The target is a GLPGLI family protein from Hymenobacteraceae.

Target sequence: MGEKTENHLLRPWAFYNADEQMFSPNKQNRIEYSELIELAMGSPLAGECYWCDSDNKRHKLSGLYGGPPIWNPEGNMVAIPIWNRTLFKGTIQQLSVIDVIKSEWTQYKRTFRILDLRSFRNKIISGYDSPIYDTTPLHFDLSREEIEKRKKI

Starting minibinder: GVDEFIERVEKFLEVASELATEDQYYFALAKIAYLLKEIKENKDTDKEKVDKLKKELKKEAKRLVKTLKKNNKEAKKQYSGFDDDDDDEIFKLN

Backbone model:
């Protein structure tokens, strides 16, 4: 059951499937979540994640995802935080990107504590890492960042 | 006012961050810091949003204090008068 009233106030801590951010600009593609939970006290949400394509086919994305997602203006790419657990860094996030034209999923190597994604233009994703350290702006250039994994969906 | 609330939360975060040094508290502190940032950005333009953010911030701060009191001797002393039903006590300047 989704929360109606607090989603837009708390970005990584509150988002749901009806939010405008889930849909590509032309509405032909969307991101959908299920089973959203806190992994730790006060953590941003984590859950199962799906890409719903222009033919209404649902593609389950491997792994555990945060959000909200951010679409580029062209609507051919969407960036989605993905949760991973490490032995020494604990629970961290990495950035995943879906190219909906190529049906291609990419996870990038760089790690973050809490991703707050604000803008996606010209293959550059901007925002913030970690509100406690909020003077650390994110600048993430997809053409320069090291890829960890890439898969056809 | 909202400026007084902001000052109180900033002091709360200073004290709580000194008490909550373990990694298990990182996300809770980060969430409170995020909510404070949103309050600051909206304080002059959207009273209804600010009121909702304050409510959420108080809720999260209570959750953190409750856990800190359970696990930390200094926190137990710092928040000894805190009652789960008294939202205003956790932001007293001590």
């Amino acid at each position: 059951m989704g929360e109606k009233t607090e989603n837009h106030l708390l970005r990584p801590w509150a988002f749901y499937n009806a939010d405008e951010q889930m849909f590509s600009p032309n509405k032909q593609n969307r991101i959908e979540y299920s089973e959203l939970i806190e992994l730790a006290m006060g953590s941003p949400l984590a859950g199962e994640c799906y890409w719903c394509d222009s033919d209404n086919k649902r593609h389950k994305l491997s792994g555990l995802y945060g959000g909200p997602p951010i679409w580029n203006p062209e609507g051919n790419m969407v960036a989605i935080p993905i949760w991973n657990r490490t032995l020494f860094k604990g629970t961290i996030q990495q950035l995943s990107v879906i190219d909906v034209i190529k049906s291609e999923w990419t996870q990038y190597k760089r790690t973050f504590r809490i991703l707050d994604l604000r803008s996606f233009r010209n293959k550059i994703i901007s925002g913030y890492d970690s509100p406690i350290y909020d003077t650390t702006p994110l600048h993430f250039d997809l053409s320069r960042e090291e890829i960890e994994k890439r898969k056809k969906i | 006012g909202v400026d007084e609330f902001i000052e109180r939360v900033e002091k709360f975060l200073e004290v709580a961050s000194e008490l909550a040094t373990e990694d298990q508290y990182y996300f809770a502190l980060a969430k409170i810091a995020y909510l404070l940032k949103e309050i600051k950005e909206n304080k002059d333009t959207d009273k209804e949003k600010v009121d909702k953010l304050k409510k959420e911030l108080k809720k999260e701060a209570k959750r953190l204090v409750k856990t800190l009191k359970k696990n930390n001797k200094e926190a137990k002393k710092q928040y000894s008068g805190f009652d789960d039903d008294d939202d205003d006590e956790i932001f007293k300047l001590n």

Every structure and outcome here comes from computational prediction, and no binding was measured.

## Trial 1

The binder's Y26 rests against target R113 and I132, its E38 forms a salt bridge with target R118, and Q78 has no stable contact. How should Y26→F, E38→L and Q78→A compare with the starting design?

Binding is likely much impaired, so the start remains the incumbent, or best design so far. The variant cannot be placed reliably on the target. Losing the salt bridge may contribute, but no mutation is tested alone.

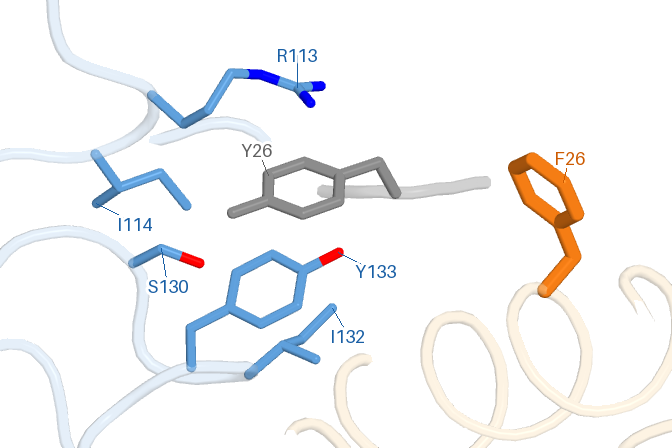
Y26→F overlaid on the starting pose, with the old side chain gray, the new one orange, and target residues including R113, I114 and I132 blue. Each close-up shows one of several predicted models, with close polar atoms joined by dashes; the text follows the consensus of the predictions, so the two can differ.

## Trial 2

Y26→F now comes with A28→S, beside target M41, and E48→K, which has no steady partner. Is this a worse binder than the incumbent?

No, it is predicted to bind better, and it becomes the incumbent. F26 keeps target R113 and I132 and adds I114, while S28 only grazes M41 and G42. The binder's F27 gains target A40, and its A33 gains I132. A ring without a hydroxyl may settle better between the isoleucines, though all three mutations share the credit.

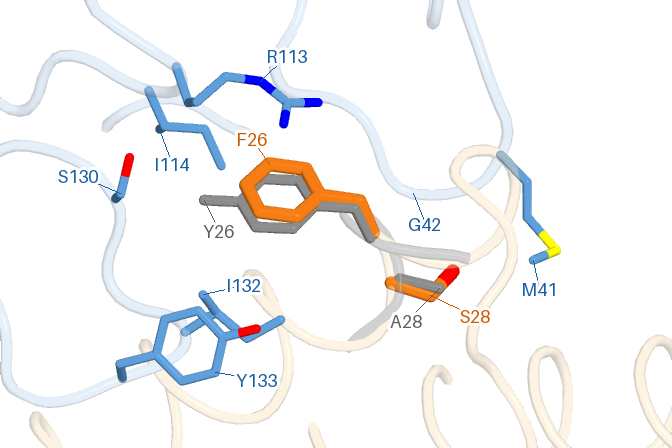
Y26→F and A28→S near target M41, G42, R113, I114 and I132.

## Trial 3

The binder's K49 lies against target L9 and its T67 against M41, while loop residue S80 has no stable contact. What do K49→L, T67→A and S80→A do to the interaction?

They are predicted to tighten it, and all three are kept. L49 only brushes target L9, A67 keeps M41, and the binder's Y25, A30 and K37 lose contacts. Nonpolar side chains may suit these greasy neighbors, but the contacts do not explain the gain.

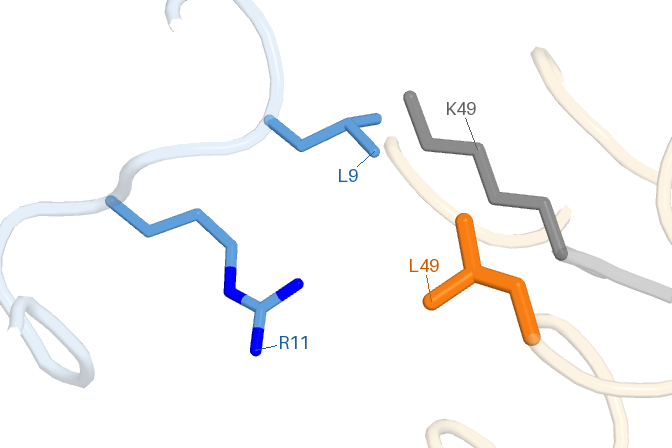
K49→L near target L9 and R11.

## Trial 4

The binder's Y34 covers target R11, P12 and W13, its E60 sits near the like-charged target E38, and L64 grazes M41. What consequence do Y34→P, E60→Q and L64→A have?

Predicted binding becomes much weaker, and the incumbent stays. No dependable complex emerges. Proline removes a broad aromatic surface and a backbone hydrogen bond within helix 2, which could outweigh any relief of charge repulsion.

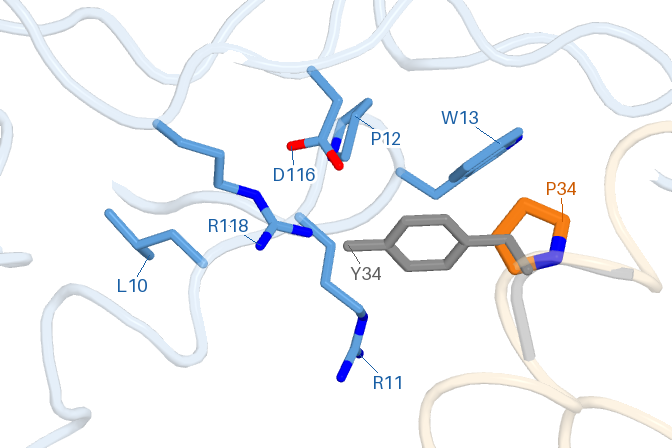
Y34→P overlaid on the incumbent's pose, near target R11, P12 and W13.

## Trial 5

The binder's V9, T45 and K52 have no steady target contacts in the incumbent. What's the verdict on V9→A, T45→K and K52→S?

Favorable: modelled binding improves, and this becomes the incumbent. The new residues also lack steady contacts, but the binder's L35 gains target R11. The effect may be indirect, through how the helices sit.

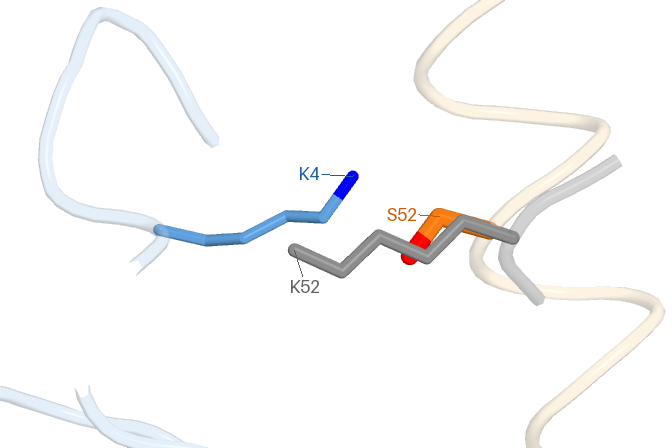
K52→S with target K4.

## Trial 6

The binder's S17 hydrogen-bonds to target Y133, while D3 and K77 have no stable partners. What is expected of D3→N, S17→L and K77→E?

Binding is likely comparable, so the incumbent stays. L17 gives up the hydrogen bond and leans on target I132. A hydrophobic contact may roughly compensate for the polar one.

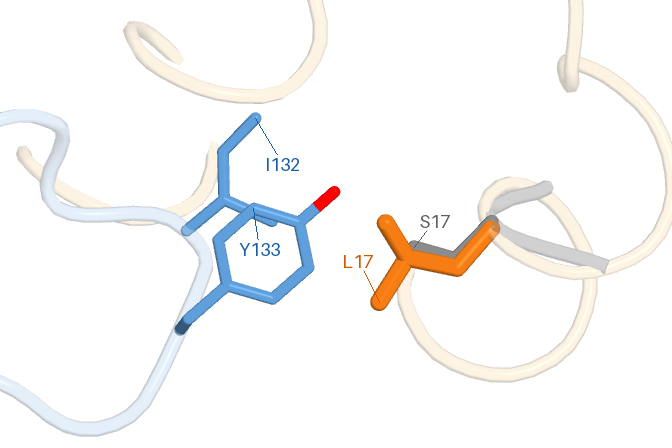
S17→L near target I132 and Y133.

## Trial 7

The binder's K31 lies against target W13, its K37 is near the like-charged R118, and S52 has no steady contact. Is binding worse after K31→Q, K37→I and S52→A?

Yes, it is predicted to be far worse, and none is kept. Q31 still meets target W13, and I37 reaches I132. Despite new contacts for the binder's S28, L29 and A30, its F27 loses target A40 and its L35 loses R11. Helix 2 may have shifted, and glutamine lacks the positive charge that can favor lysine beside an aromatic ring.

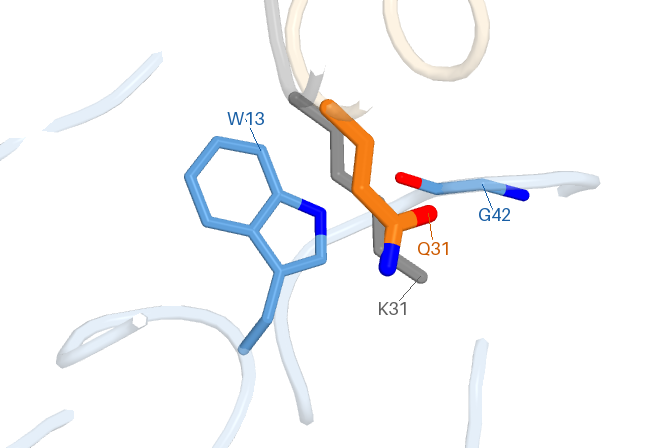
K31→Q near target W13 and G42.

## Trial 8

The binder's F26 touches target R113, I114 and I132, its A30 sits against P131 and I132, and L53 skims R11. What do F26→W, A30→V and L53→M do to the interaction?

They loosen it in the prediction, so the incumbent stays. W26 trades target I132 for S130, V30 meets W13 and I114 in place of its old partners, and M53 has no steady contact. The added bulk may push this stretch of helix off target I132.

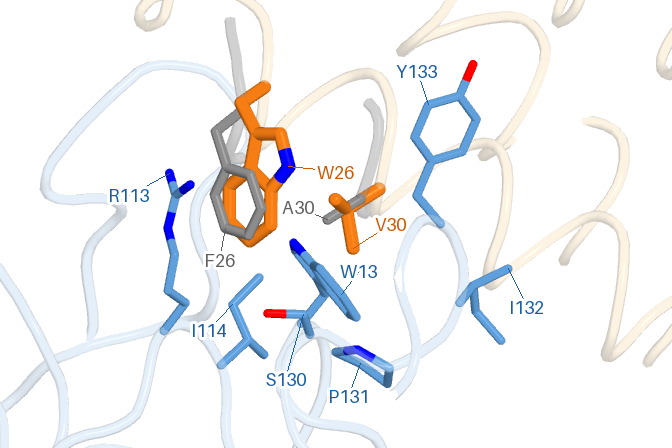
F26→W and A30→V near target W13, R113, I114, S130, P131 and I132.

## Trial 9

The binder's D23 forms a salt bridge with target R113, which F26 touches along with I114 and I132. Its Y34 meets target R11, P12, W13, D116 and P131. What follows from D23→N, F26→L and Y34→F?

Predicted binding becomes weaker, and all three are dropped. Neutral N23 loses the bridge, L26 retains only target I132, and F34 loses D116. The binder's L35 also leaves target R11. Each mutation removes a charge, ring or hydroxyl, so the losses may add up.

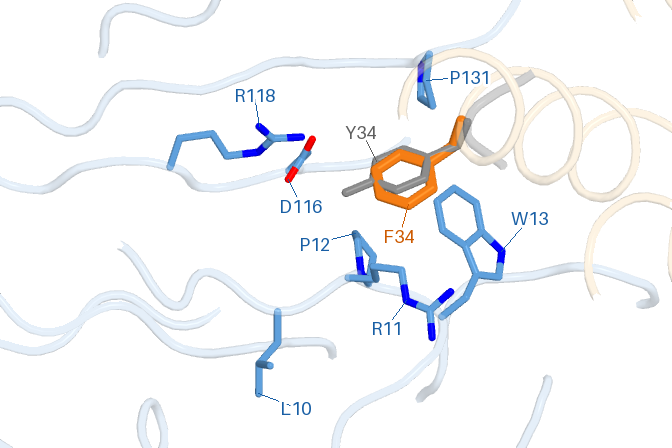
Y34→F near target R11, P12, W13, D116 and P131.

## Trial 10

The binder's F27 nestles among target A40, G42, S43, P44, W83, T91 and I114. Its L29 touches target I132, and K48 has no stable contact. What's the verdict on F27→H, L29→R and K48→F?

Strongly unfavorable, with much weaker predicted binding, so the incumbent stays. H27 loses target A40, W83 and T91, and R29 has no steady partner. The smaller, more polar ring probably fills this pocket poorly, and arginine is an unlikely match for isoleucine.

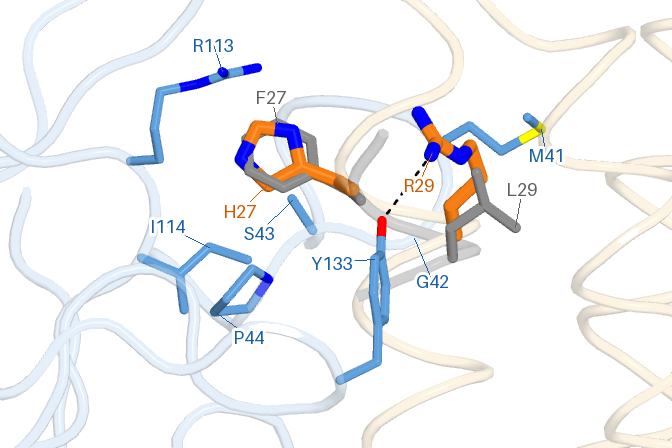
F27→H and L29→R near target G42, S43, P44, I114 and Y133.

## Trial 11

The binder's F26 spans target R113, I114 and I132, its S28 grazes M41 and G42, and S52 has no steady partner. How should F26→Y, S28→A and S52→H compare with the incumbent?

Binding is likely impaired, and none is kept. Y26 holds the same partners and adds a hydrogen bond to the backbone of target S130, A28 rests on M41, and H52 brushes L10. The binder's Y34 and L35 move from target R11 to L10. That shift may matter, and the extra hydrogen bond may not repay the cost of taking a hydroxyl out of water.

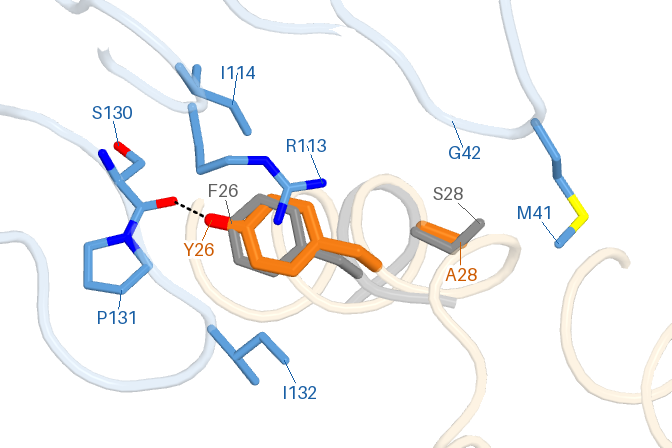
F26→Y and S28→A near target M41, R113, I114, S130 and I132.

## Trial 12

The binder's K31, A33 and L49 touch target W13, I132 and L9, respectively. Do K31→W, A33→L and L49→W make it a worse binder?

Yes, far worse by prediction, and the incumbent stays. The variant finds no reliable placement. All three side chains grow where the surfaces already meet, so crowding is a plausible cause.

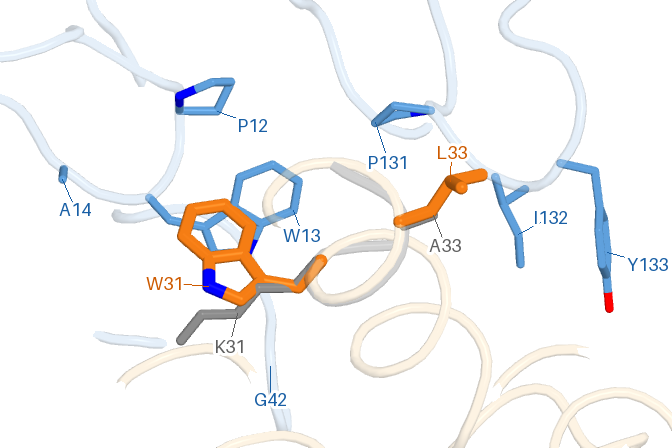
K31→W and A33→L overlaid on the incumbent's pose, near target W13, P131 and I132.

## Trial 13

The binder's F26 lies on target R113, I114 and I132, its F27 fills the pocket by W83, and its A30 touches P131 and I132. What do F26→R, F27→W and A30→L do to the interaction?

They are predicted to loosen it greatly, and all are discarded. R26 has no stable contact, W27 loses target A40 and T91, and L30 keeps only P131. The binder's D23 also loses its salt bridge. Target R113 may repel the new arginine, while the other two residues may be too large to seat well.

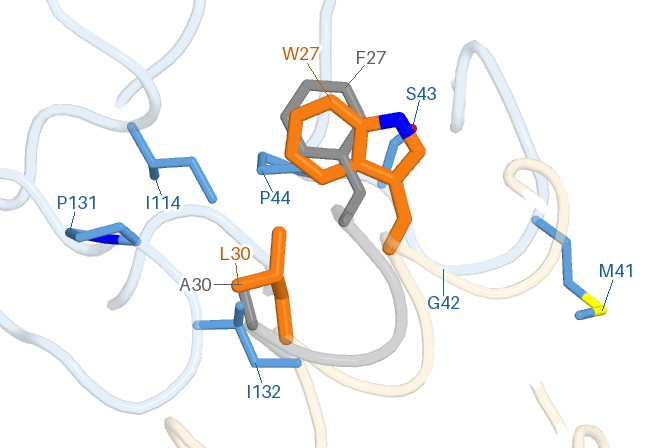
F27→W and A30→L near target G42, S43, P44, I114, P131 and I132.

## Trial 14

The binder's K31 meets target W13 and its A33 meets I132. Its R63 forms a salt bridge with target E38 and lies against M41. What consequence do K31→M, A33→P and R63→Y have?

Expected binding becomes much weaker, leaving the incumbent in place. No trustworthy bound arrangement appears. Proline probably distorts helix 2, and tyrosine cannot form the salt bridge, though their effects cannot be separated.

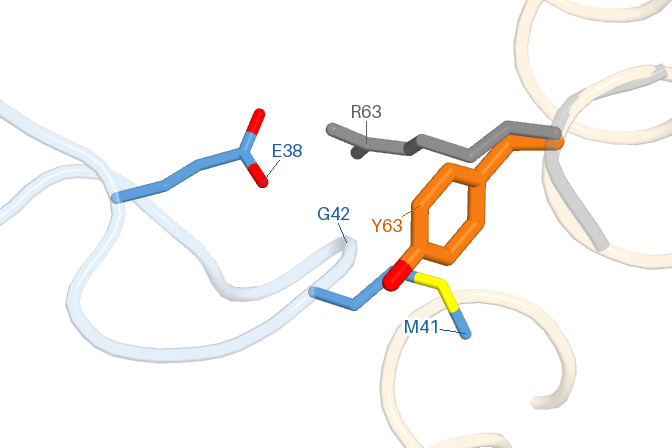
R63→Y overlaid on the incumbent's pose, near target E38, M41 and G42.

## Trial 15

The binder's D23 pairs with target R113, its L29 touches I132, and its L49 touches L9. What's the verdict on D23→N, L29→E and L49→K?

Unfavorable, with weaker predicted binding, so none is kept. N23 again loses the bridge, E29 only skims target I132 and Y133, and K49 still reaches L9. The binder's L35 trades target R11 for L10. The missing charge pair and the acid beside a hydrophobic patch are plausible costs.

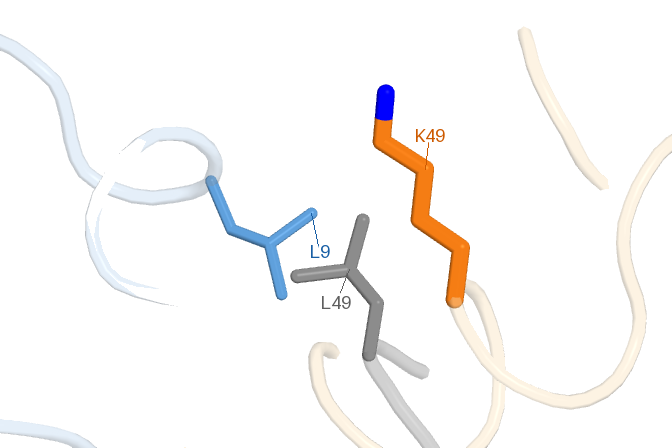
L49→K near target L9.

## Trial 16

The binder's F27 occupies the pocket lined by target P44, W83 and T91, while L35 touches R11 and L53 grazes it. What is expected of F27→Y, L35→I and L53→I?

Binding is likely comparable, and the incumbent stays. Y27 keeps every pocket partner except target T91, I35 moves to L10, and I53 meets L9 and L10. Similar shapes probably preserve the fit. The binder's Y34 also leaves target R11, so that contact seems dispensable.

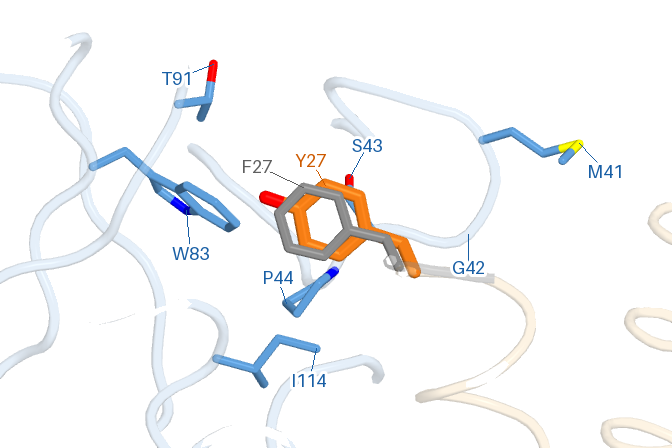
F27→Y near target G42, S43, P44, W83, T91 and I114.

## What the predictions favor

The best design comes from trial 5 and is predicted to bind far better than the start, with a confidently modelled interface. It carries V9→A, Y26→F, A28→S, T45→K, E48→K, K49→L, K52→S, T67→A and S80→A.

Final sequence: GVDEFIERAEKFLEVASELATEDQYFFSLAKIAYLLKEIKENKDKDKKLVDSLKKELKKEAKRLVKALKKNNKEAKKQYAGFDDDDDDEIFKLN

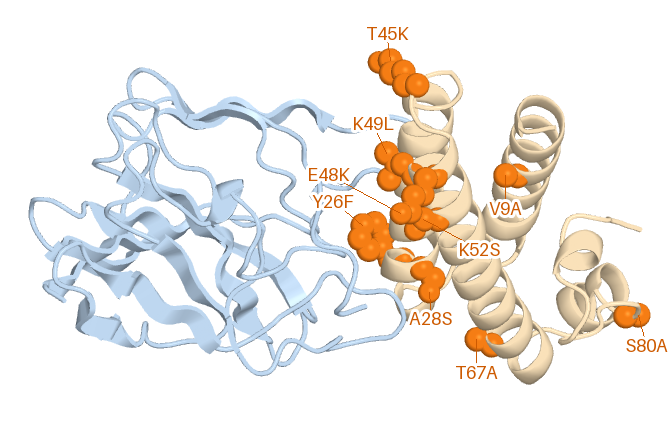
The final complex, with the target pale blue, the binder pale orange and side chains that differ from the start as orange spheres.

Because mutations came in groups, preferences at single positions are inferences. The binder's helix 2 carries most of the interface. The predictions favor phenylalanine at 26 against target R113, I114 and I132, and phenylalanine or tyrosine at 27 in the pocket by P44 and W83. Beside target I132, they favor leucine at 29 and small alanines at 30 and 33. Around target W13, they favor the binder's K31 and Y34.

They also favor keeping salt bridges from the binder's D23 to target R113 and from its R63 to target E38, with nonpolar L49 and A67 against target L9 and M41. Avoid proline within helix 2, extra bulk at 30 and 33, tryptophan at 26, 27 or 31, histidine at 27, arginine at 26 and charge at 29.